The binder covered a mixed surface of leucyl/phenylalanyl-tRNA--protein transferase (Aat) from Deinococcus radiodurans, where nonpolar patches on strands and helices lay among charged side chains and polar loops.

Target sequence: MLAHMPAARTFLQHPDPLTREIAEGYAGGSFLMDNGDGLRWYGVPGRALVPLTEDAGLHVARRMRRELKHFRPSVDLAFDEVIAGCRGHLPGSPERDGEWISDELVEIYQHLHTTGLAHSFEVWQGDELAGGVLGLALGGAFIAESKFHRLTNGSKAALIHLAEHLDRQGFALLDAQIQNPHLATLGVYEVTDKEYRRLLRRALALDVEL

Starting antibody Fv: VH: QVQLQESGPGLVKPSQTLSLTCSFSGFSLSTEGVGVGWIRQPSGKGLEWLAYIYWDDDKSYNPSLKSRLTISKDTSKNQVSLKITSVTAADTAVYFCARDLYYDFRGWYEFDYWGQGTLVTVSS VL: DIQMTQSTSSLSASVGDRVTITCRASQGISNYLSWYQQKPGKAVKLLIYKASTLQSGVPSRFSGSGSGTDYTLTISSLQQEDFATYFCQQYYNYPWTFGQGTKLEIK

Backbone model:
Amino acid sequence: MLAHMPAARTFLQHPDPLTREIAEGYAGGSFLMDNGDGLRWYGVPGRALVPLTEDAGLHVARRMRRELKHFRPSVDLAFDEVIAGCRGHLPGSPERDGEWISDELVEIYQHLHTTGLAHSFEVWQGDELAGGVLGLALGGAFIAESKFHRLTNGSKAALIHLAEHLDRQGFALLDAQIQNPHLATLGVYEVTDKEYRRLLRRALALDVEL
Amino acid sequence: QVQLQESGPGLVKPSQTLSLTCSFSGFSLSTEGVGVGWIRQPSGKGLEWLAYIYWDDDKSYNPSLKSRLTISKDTSKNQVSLKITSVTAADTAVYFCARDLYYDFRGWYEFDYWGQGTLVTVSS
Amino acid sequence: DIQMTQSTSSLSASVGDRVTITCRASQGISNYLSWYQQKPGKAVKLLIYKASTLQSGVPSRFSGSGSGTDYTLTISSLQQEDFATYFCQQYYNYPWTFGQGTKLEIK
């Protein structure tokens, strides 16, 4: 019996069948959504990756760098609130049309949190939850599933603080799945699906923790 | 109610700078995730996006036109402006502004509300 | 750049007809596709996003379908107010690009 295994293999061989199934899908380069047509696995020909540092290409304007100091990061302190925020169900969160996090997917994320695959990354101003990121940690890859803000710049601060935290922890990959014009202004770049799968395999071999 | 309205000069001479303004109501560019973009349509042709500006002053430009475009905002006036330098007859089009919402990695609208458009003619 | 092709530039139909408008992407876009309705002198209206999700306030006679490179807008029973030009747009990969449009005319 192995007392320790790399984090990715821990989930790929997890005794819980749901945790194994989800880990296998993400390790294969797919991701889950429910776009109103039931829960489905998706893939994209080009995958959006967030650079972990400014040297690697993450763009953090000087004004934003100063504002980051007002946001204190944490891990897994408010998992249920982060999910609710990502669904637009917290006071101060923007209303969300076209929500892809169904009730079924909430239950899946809650279950994956109990087995250690799903996590929340929070940013705070005082005692106020200002924003956060919901994601999966699989080896040295963090798959950022959703984000929200309650206070102005809360979700941008959460993403930047998350990238810096992942760098400190030795992660190799912060995956935002789908490119868009706003992510591009932050230095988010796209790789082909083939290159993504190559980078993912290398990240999955790392033995790091969030 | 979300509304956007374009205004422009109507007629511009070649080589001059075209200046456009989008005035909007029912939302604010100070709200995280909100952006306003410019799209144009030459007569009888398809739509071409030009530029976006977001609440945090981040900007994106169509690469084929980037050297000639400048987008800016005045959040207190609920306005977004676009300038196109060195215009030619190819810049004759109806110009639209539209709202873009990005609040999540996978949850956004591409242009959920548009203005009515303003015709700009570059006289030969 | 991802090219969006609407092979039919003009389509004639009568009130009550079922109408189908197609859009093809030059590569897979994983359902990141919107449909717009354009009428002269009026603001462009978003109908469908994510290939099949109906925008709030859009009548249920509109529907979207498709996957990969091939997408379809369907109007199940054409109404008088539906005579317009319809555009698809991909928002999968930068830069966002539009189809050239399909004009729906009264027969």

All structures and binding outcomes here were predicted by computer, and none was measured. Numbering runs sequentially along each chain. Binder residues are marked VH or VL, and unmarked residues belong to the target. The starting Fv served as the first working design.

## Variant 1

VH Phe105Trp was computed to be strongly negative for binding relative to the starting design. In CDR-H3, the phenylalanine had nestled against the Ala144–Lys147 strand and the nonpolar Leu159, Ala176 and Leu183. The variant could not be placed reliably on the target, suggesting that the larger indole did not fit this pocket.

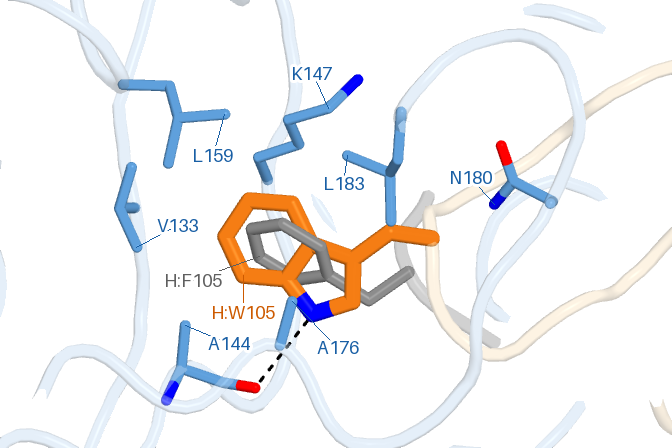
VH Phe105Trp near Ala144, Leu159, Ala176 and Leu183, with the old side chain gray, the new one orange and target residues blue. Here and below, any dashes link polar atoms that lie close in one sampled model; some don't hold up in repeat predictions, and the text doesn't count them.

## Variant 2

VH Glu32Asn/Arg106Lys was predicted to come out behind the working design. The CDR-H1 glutamate had hydrogen-bonded to the backbone from Asn153 to Lys156, while the CDR-H3 arginine had paired with Glu145 and bonded to Gln177 and the Leu32 backbone. No dependable complex emerged. The shorter replacements may have failed to sustain these networks, though their effects could not be separated.

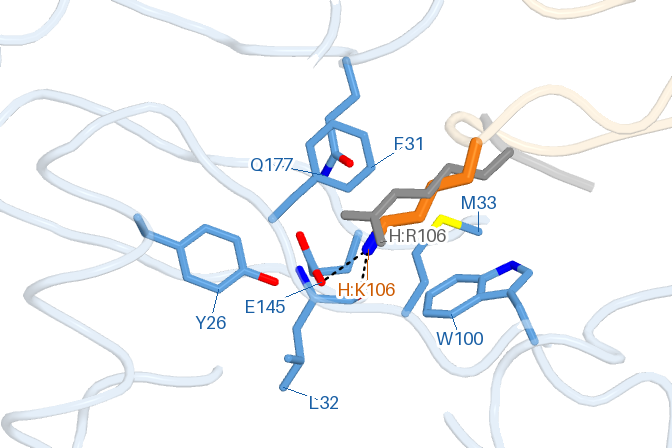
VH Arg106Lys among Phe31, Leu32, Met33, Trp100, Glu145 and Gln177.

## Variant 3

With VH Tyr102Glu/Trp108Tyr, the target was expected to find the binder a tighter partner. VH Tyr102 had rested against Asn180, His182 and Leu183; glutamate gave up Leu183 but hydrogen-bonded to Asn180. VH position 108 lost its contact with Ile178. The new polar bond possibly outweighed the lost packing, and both mutations entered the working design.

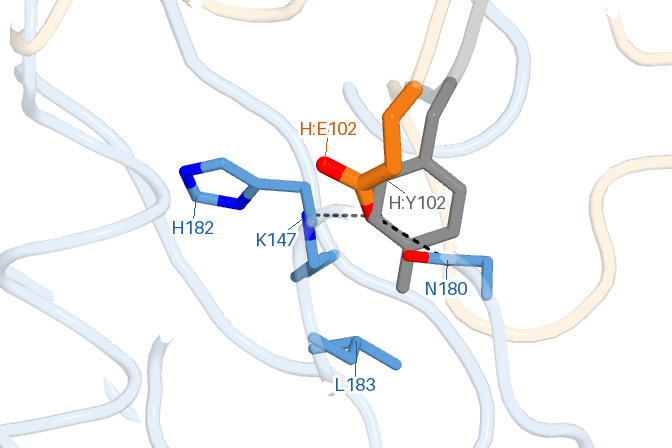
VH Tyr102Glu beside Lys147, Asn180, His182 and Leu183.

## Variant 4

With VH Tyr108Trp and VL Thr53Lys/Asn93Lys, the modelled grip on the target neither tightened nor loosened appreciably. The old side chains had made little or no contact. The tryptophan now met Asn180, VL Lys53 lay against Asn35, and VL Lys93 formed a salt bridge with Glu190. These additions brought no evident benefit, and the working design was unchanged.

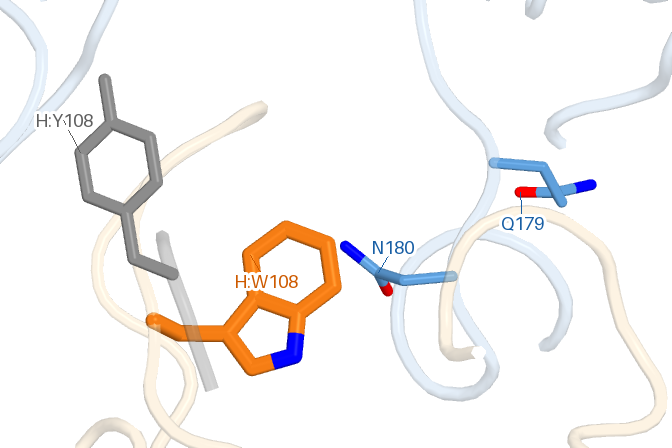
VH Tyr108Trp near Gln179 and Asn180, with the old binder superimposed on the new pose.

## Variant 5

VH Asp58Glu with VL Thr53Lys/Tyr94Trp was computed to be strongly positive for binding and became the working design. The longer CDR-H2 acid kept the Lys156 salt bridge and exchanged a hydrogen bond to Thr185 for one to His59. VL Trp94 lay against Gln179 and Pro181, where the tyrosine had lacked a stable contact, while VL Lys53 only grazed Asn35 and Glu99. The broader ring plausibly helped, but no mutation was tested alone.

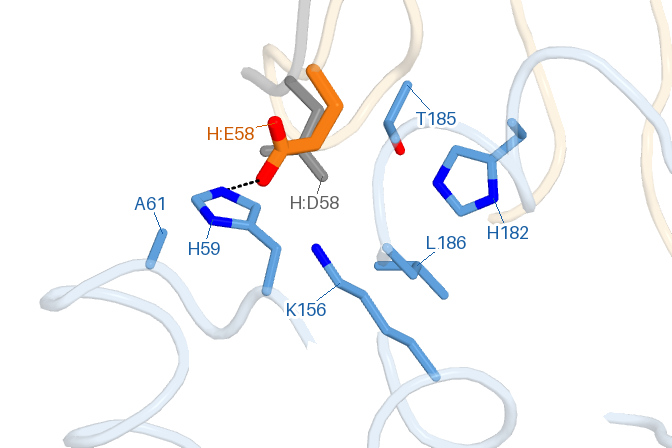
VH Asp58Glu with His59, Lys156, His182 and Thr185.

## Variant 6

VH Glu32Thr/Tyr103Lys/Tyr108Thr/Tyr109Met with VL Ser30Val was predicted to finish about level with the working design and was not kept. VH Thr32 retained only His149 and the Asn153 backbone from the glutamate's network, and VH Thr108 retained only Glu99. VH Lys103 preserved a bond to Lys147 through its own backbone, VH position 109 stayed off the target, and VL position 30 still touched Tyr42. A new salt bridge from VH Glu102 to Lys147 may have offset the losses.

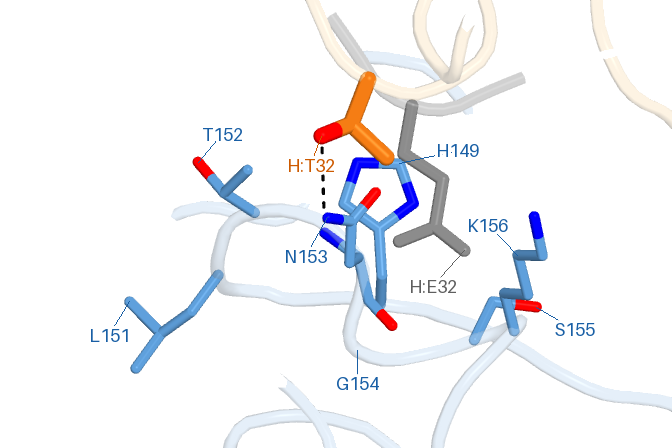
VH Glu32Thr against His149 and the Asn153–Lys156 segment.

## Variant 7

VH Phe105Asp with VL Ser56Arg/Tyr92Met/Trp94Phe was expected to make a much looser partner and was discarded. The aspartate abandoned the phenylalanine's pocket and bonded to Trp100. VL Met92 lost the tyrosine's bond to the Gly43 backbone, VL Phe94 still met Gln179 and Pro181, and VL Arg56 found no lasting partner. Emptying a nonpolar pocket ill suited to a charge was the likeliest cause, although the VL mutations could have contributed.

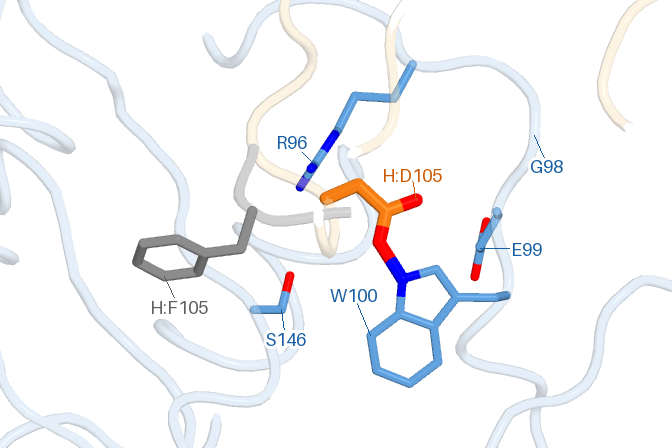
VH Phe105Asp near Arg96, Trp100 and Ser146, with the old binder superimposed on the new pose.

## Variant 8

With VH Glu58Asp/Tyr108Trp/Tyr109Pro and VL Asn93Lys/Trp96Arg, the predicted grip tightened, and all were carried forward. VL Lys93 replaced a hydrogen bond to Glu190 with a salt bridge and touched Pro45. VH position 108 shifted from Gly98–Trp100 to Arg96 and Asp97, VH Asp58 bonded to Thr185 instead of His59, and VH Pro109 made no stable contact. VL Arg96 only brushed Asn180 and Pro181, where tryptophan had packed. Since VH Trp108 and VL Lys93 had also appeared in the neutral variant 4, the source of the gain remained unclear.

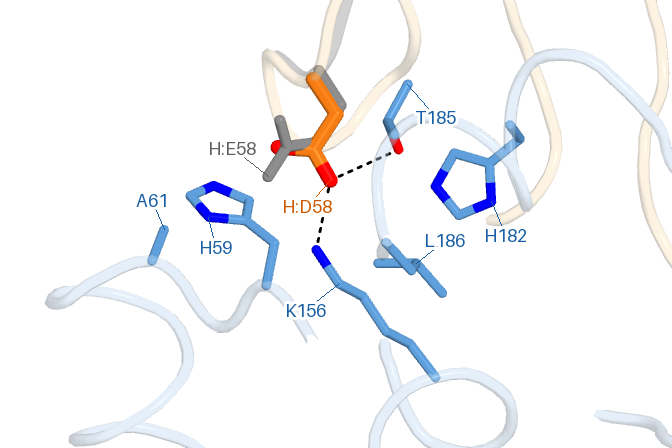
VH Glu58Asp with His59, Lys156 and Thr185.

## Variant 9

VH Trp55Asn with VL Lys50His/Lys93Leu was computed to be strongly negative for binding and was dropped. Asparagine kept the hydrogen bond to Asn153 but lost the indole's packing against Lys156 and His182. VL Leu93 could not pair with Glu190, whereas VL His50 maintained the bond to Asn35. Loss of the aromatic surface, the salt bridge or both probably accounted for the decline.

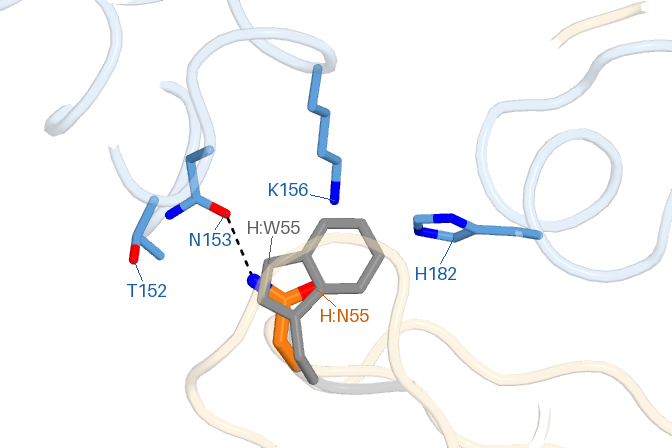
VH Trp55Asn beside Thr152, Asn153, Lys156 and His182.

## Variant 10

VH Glu32Trp/Asp56Gln/Asp58Tyr was predicted to fall far behind the working design. Both aspartates had formed salt bridges with Lys156, and the glutamate had bonded to the backbone at the start of the same helix, a setting that generally suits negative charge. The variant's position on the target was uncertain. Removing these acids while adding bulk presumably spoiled the match.

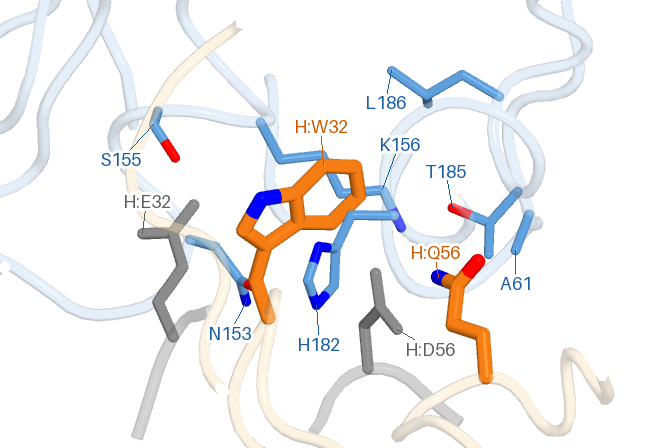
VH Glu32Trp/Asp56Gln near Asn153, Ser155, Lys156 and His182.

## Variant 11

VH Asp58Glu/Asp100Tyr/Glu110Asp with VL Arg96Tyr was expected to make a slightly tighter partner and became the working design. Both tyrosines replaced residues that had scarcely reached the target. VH Tyr100 bonded to Asn180, VL Tyr96 bonded to the Gln179 backbone, and both leaned on Pro181. VH Glu58 regained His59 but lost the Lys156 salt bridge, perhaps limiting the gain, while VH position 110 remained out of contact.

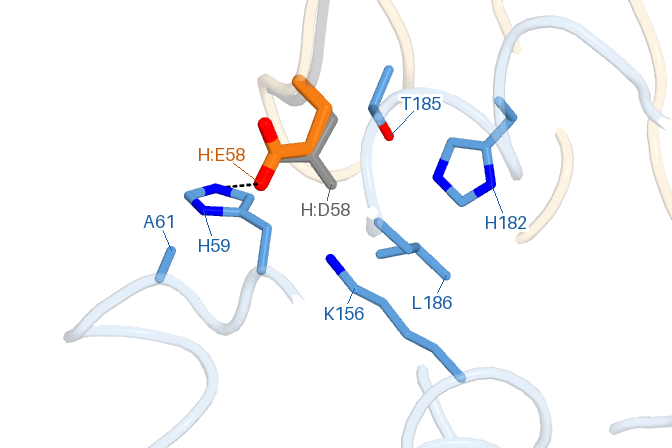
VH Asp58Glu among His59, Ala61, Lys156 and Thr185.

## Variant 12

With VH Trp55Leu/Asp104Tyr/Arg106Trp, the modelled grip loosened sharply, and the working design stood. VH Asp104 had paired with Arg96 and bonded to Trp100 and Ser146, VH Arg106 had paired with Glu145, and VH Trp55 had covered Lys156 and His182. No trustworthy binding geometry was found. Bulky neutral rings probably could not replace the charge pairs, and leucine may have added to the loss.

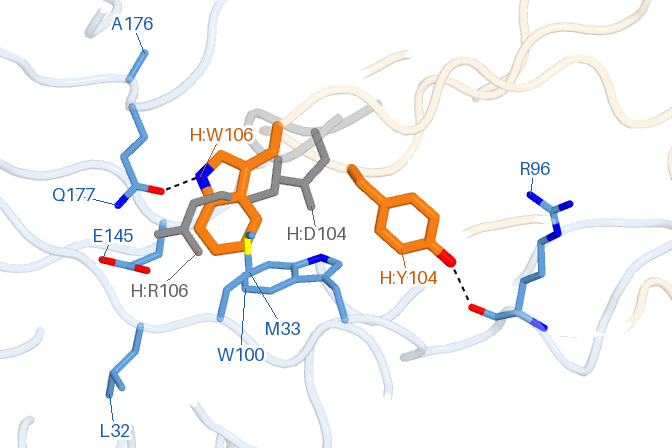
VH Asp104Tyr/Arg106Trp with Met33, Arg96, Trp100, Glu145 and Gln177.

## Variant 13

VL Lys53His was computed to be negative for binding and was not retained. The CDR-L2 lysine had only skimmed Asn35 and Glu99, whereas histidine rested on Asn35 and bonded to its backbone, so the local contacts did not explain the result. Losing positive charge near Glu99 may have mattered. Elsewhere, VH Asp104 came close to that like-charged residue, and VL Lys93 lost its salt bridge to Glu190.

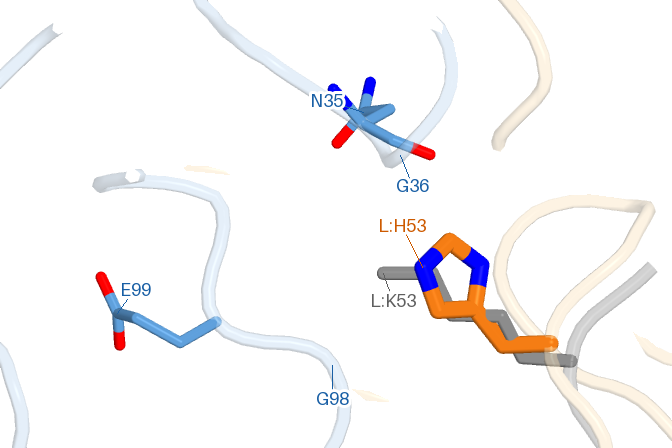
VL Lys53His beside Asn35, Gly36, Gly98 and Glu99.

## Variant 14

VH Tyr100Asp with VL Lys50Arg was predicted to come out roughly level with the working design and was not adopted. Aspartate surrendered the Asn180 bond and most of the Pro181 contact, while arginine kept the lysine's bond to Asn35 and added packing there. VH Glu58 recovered its Lys156 salt bridge as VH Glu102 lost its own to Lys147, so gains and losses may have cancelled.

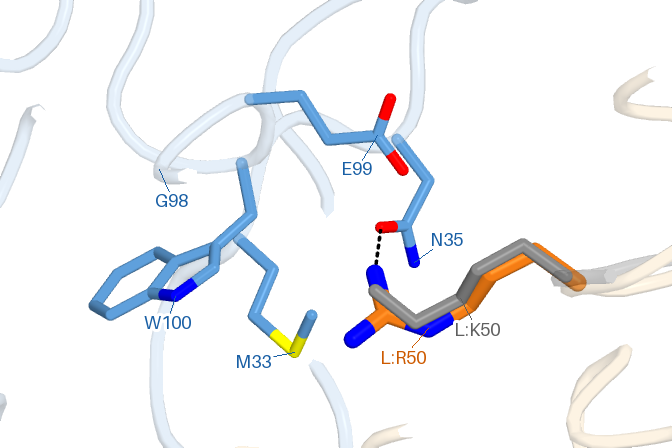
VL Lys50Arg near Met33, Asn35, Gly98 and Glu99.

## The final design and the target's preferences

Variant 11 was the best design, with predicted binding far better than the start. It carried VH Asp58Glu/Asp100Tyr/Tyr102Glu/Tyr109Pro/Glu110Asp and VL Thr53Lys/Asn93Lys/Tyr94Trp/Trp96Tyr.

Final sequence: VH: QVQLQESGPGLVKPSQTLSLTCSFSGFSLSTEGVGVGWIRQPSGKGLEWLAYIYWDDEKSYNPSLKSRLTISKDTSKNQVSLKITSVTAADTAVYFCARYLEYDFRGWPDFDYWGQGTLVTVSS VL: DIQMTQSTSSLSASVGDRVTITCRASQGISNYLSWYQQKPGKAVKLLIYKASKLQSGVPSRFSGSGSGTDYTLTISSLQQEDFATYFCQQYYKWPYTFGQGTKLEIK

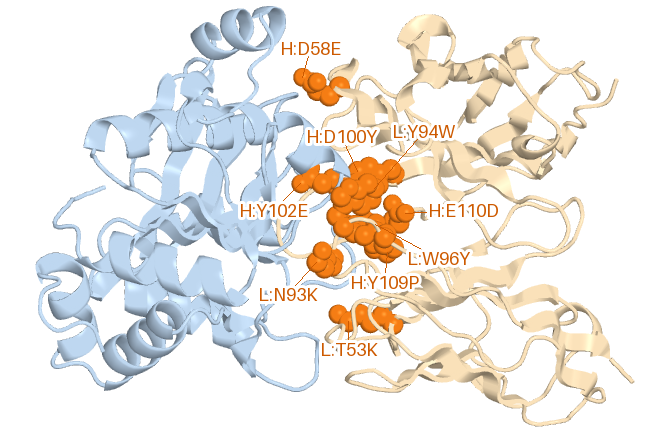
The final complex, with the target pale blue, the binder pale orange and side chains that differ from the start as orange spheres.

The predictions favored a CDR-H3 core with VH Phe105 in the nonpolar pocket, flanked by VH Asp104 facing Arg96 and VH Arg106 facing Glu145. Around Lys156 they favored VH Trp55 and acids at VH positions 56 and 58, with either aspartate or glutamate serving at 58. VH Glu32 held the nearby backbone, although threonine was tolerated in one combination.

Improved designs also placed VH Glu102 by Asn180, aromatic rings at VL positions 94 and 96 against Gln179–Pro181, and VL Lys93 by Glu190, though each arrived with other mutations. VH positions 100, 103, 108 and 109 appeared more permissive.

The clearest substitutions to avoid, each tested alone, were tryptophan at VH 105 and histidine in place of VL Lys53. Predictions for combined mutations also argued against putting a charge at VH 105, shrinking VH Trp55, stripping the acids around Lys156, or replacing the charged residues on either side of VH Phe105.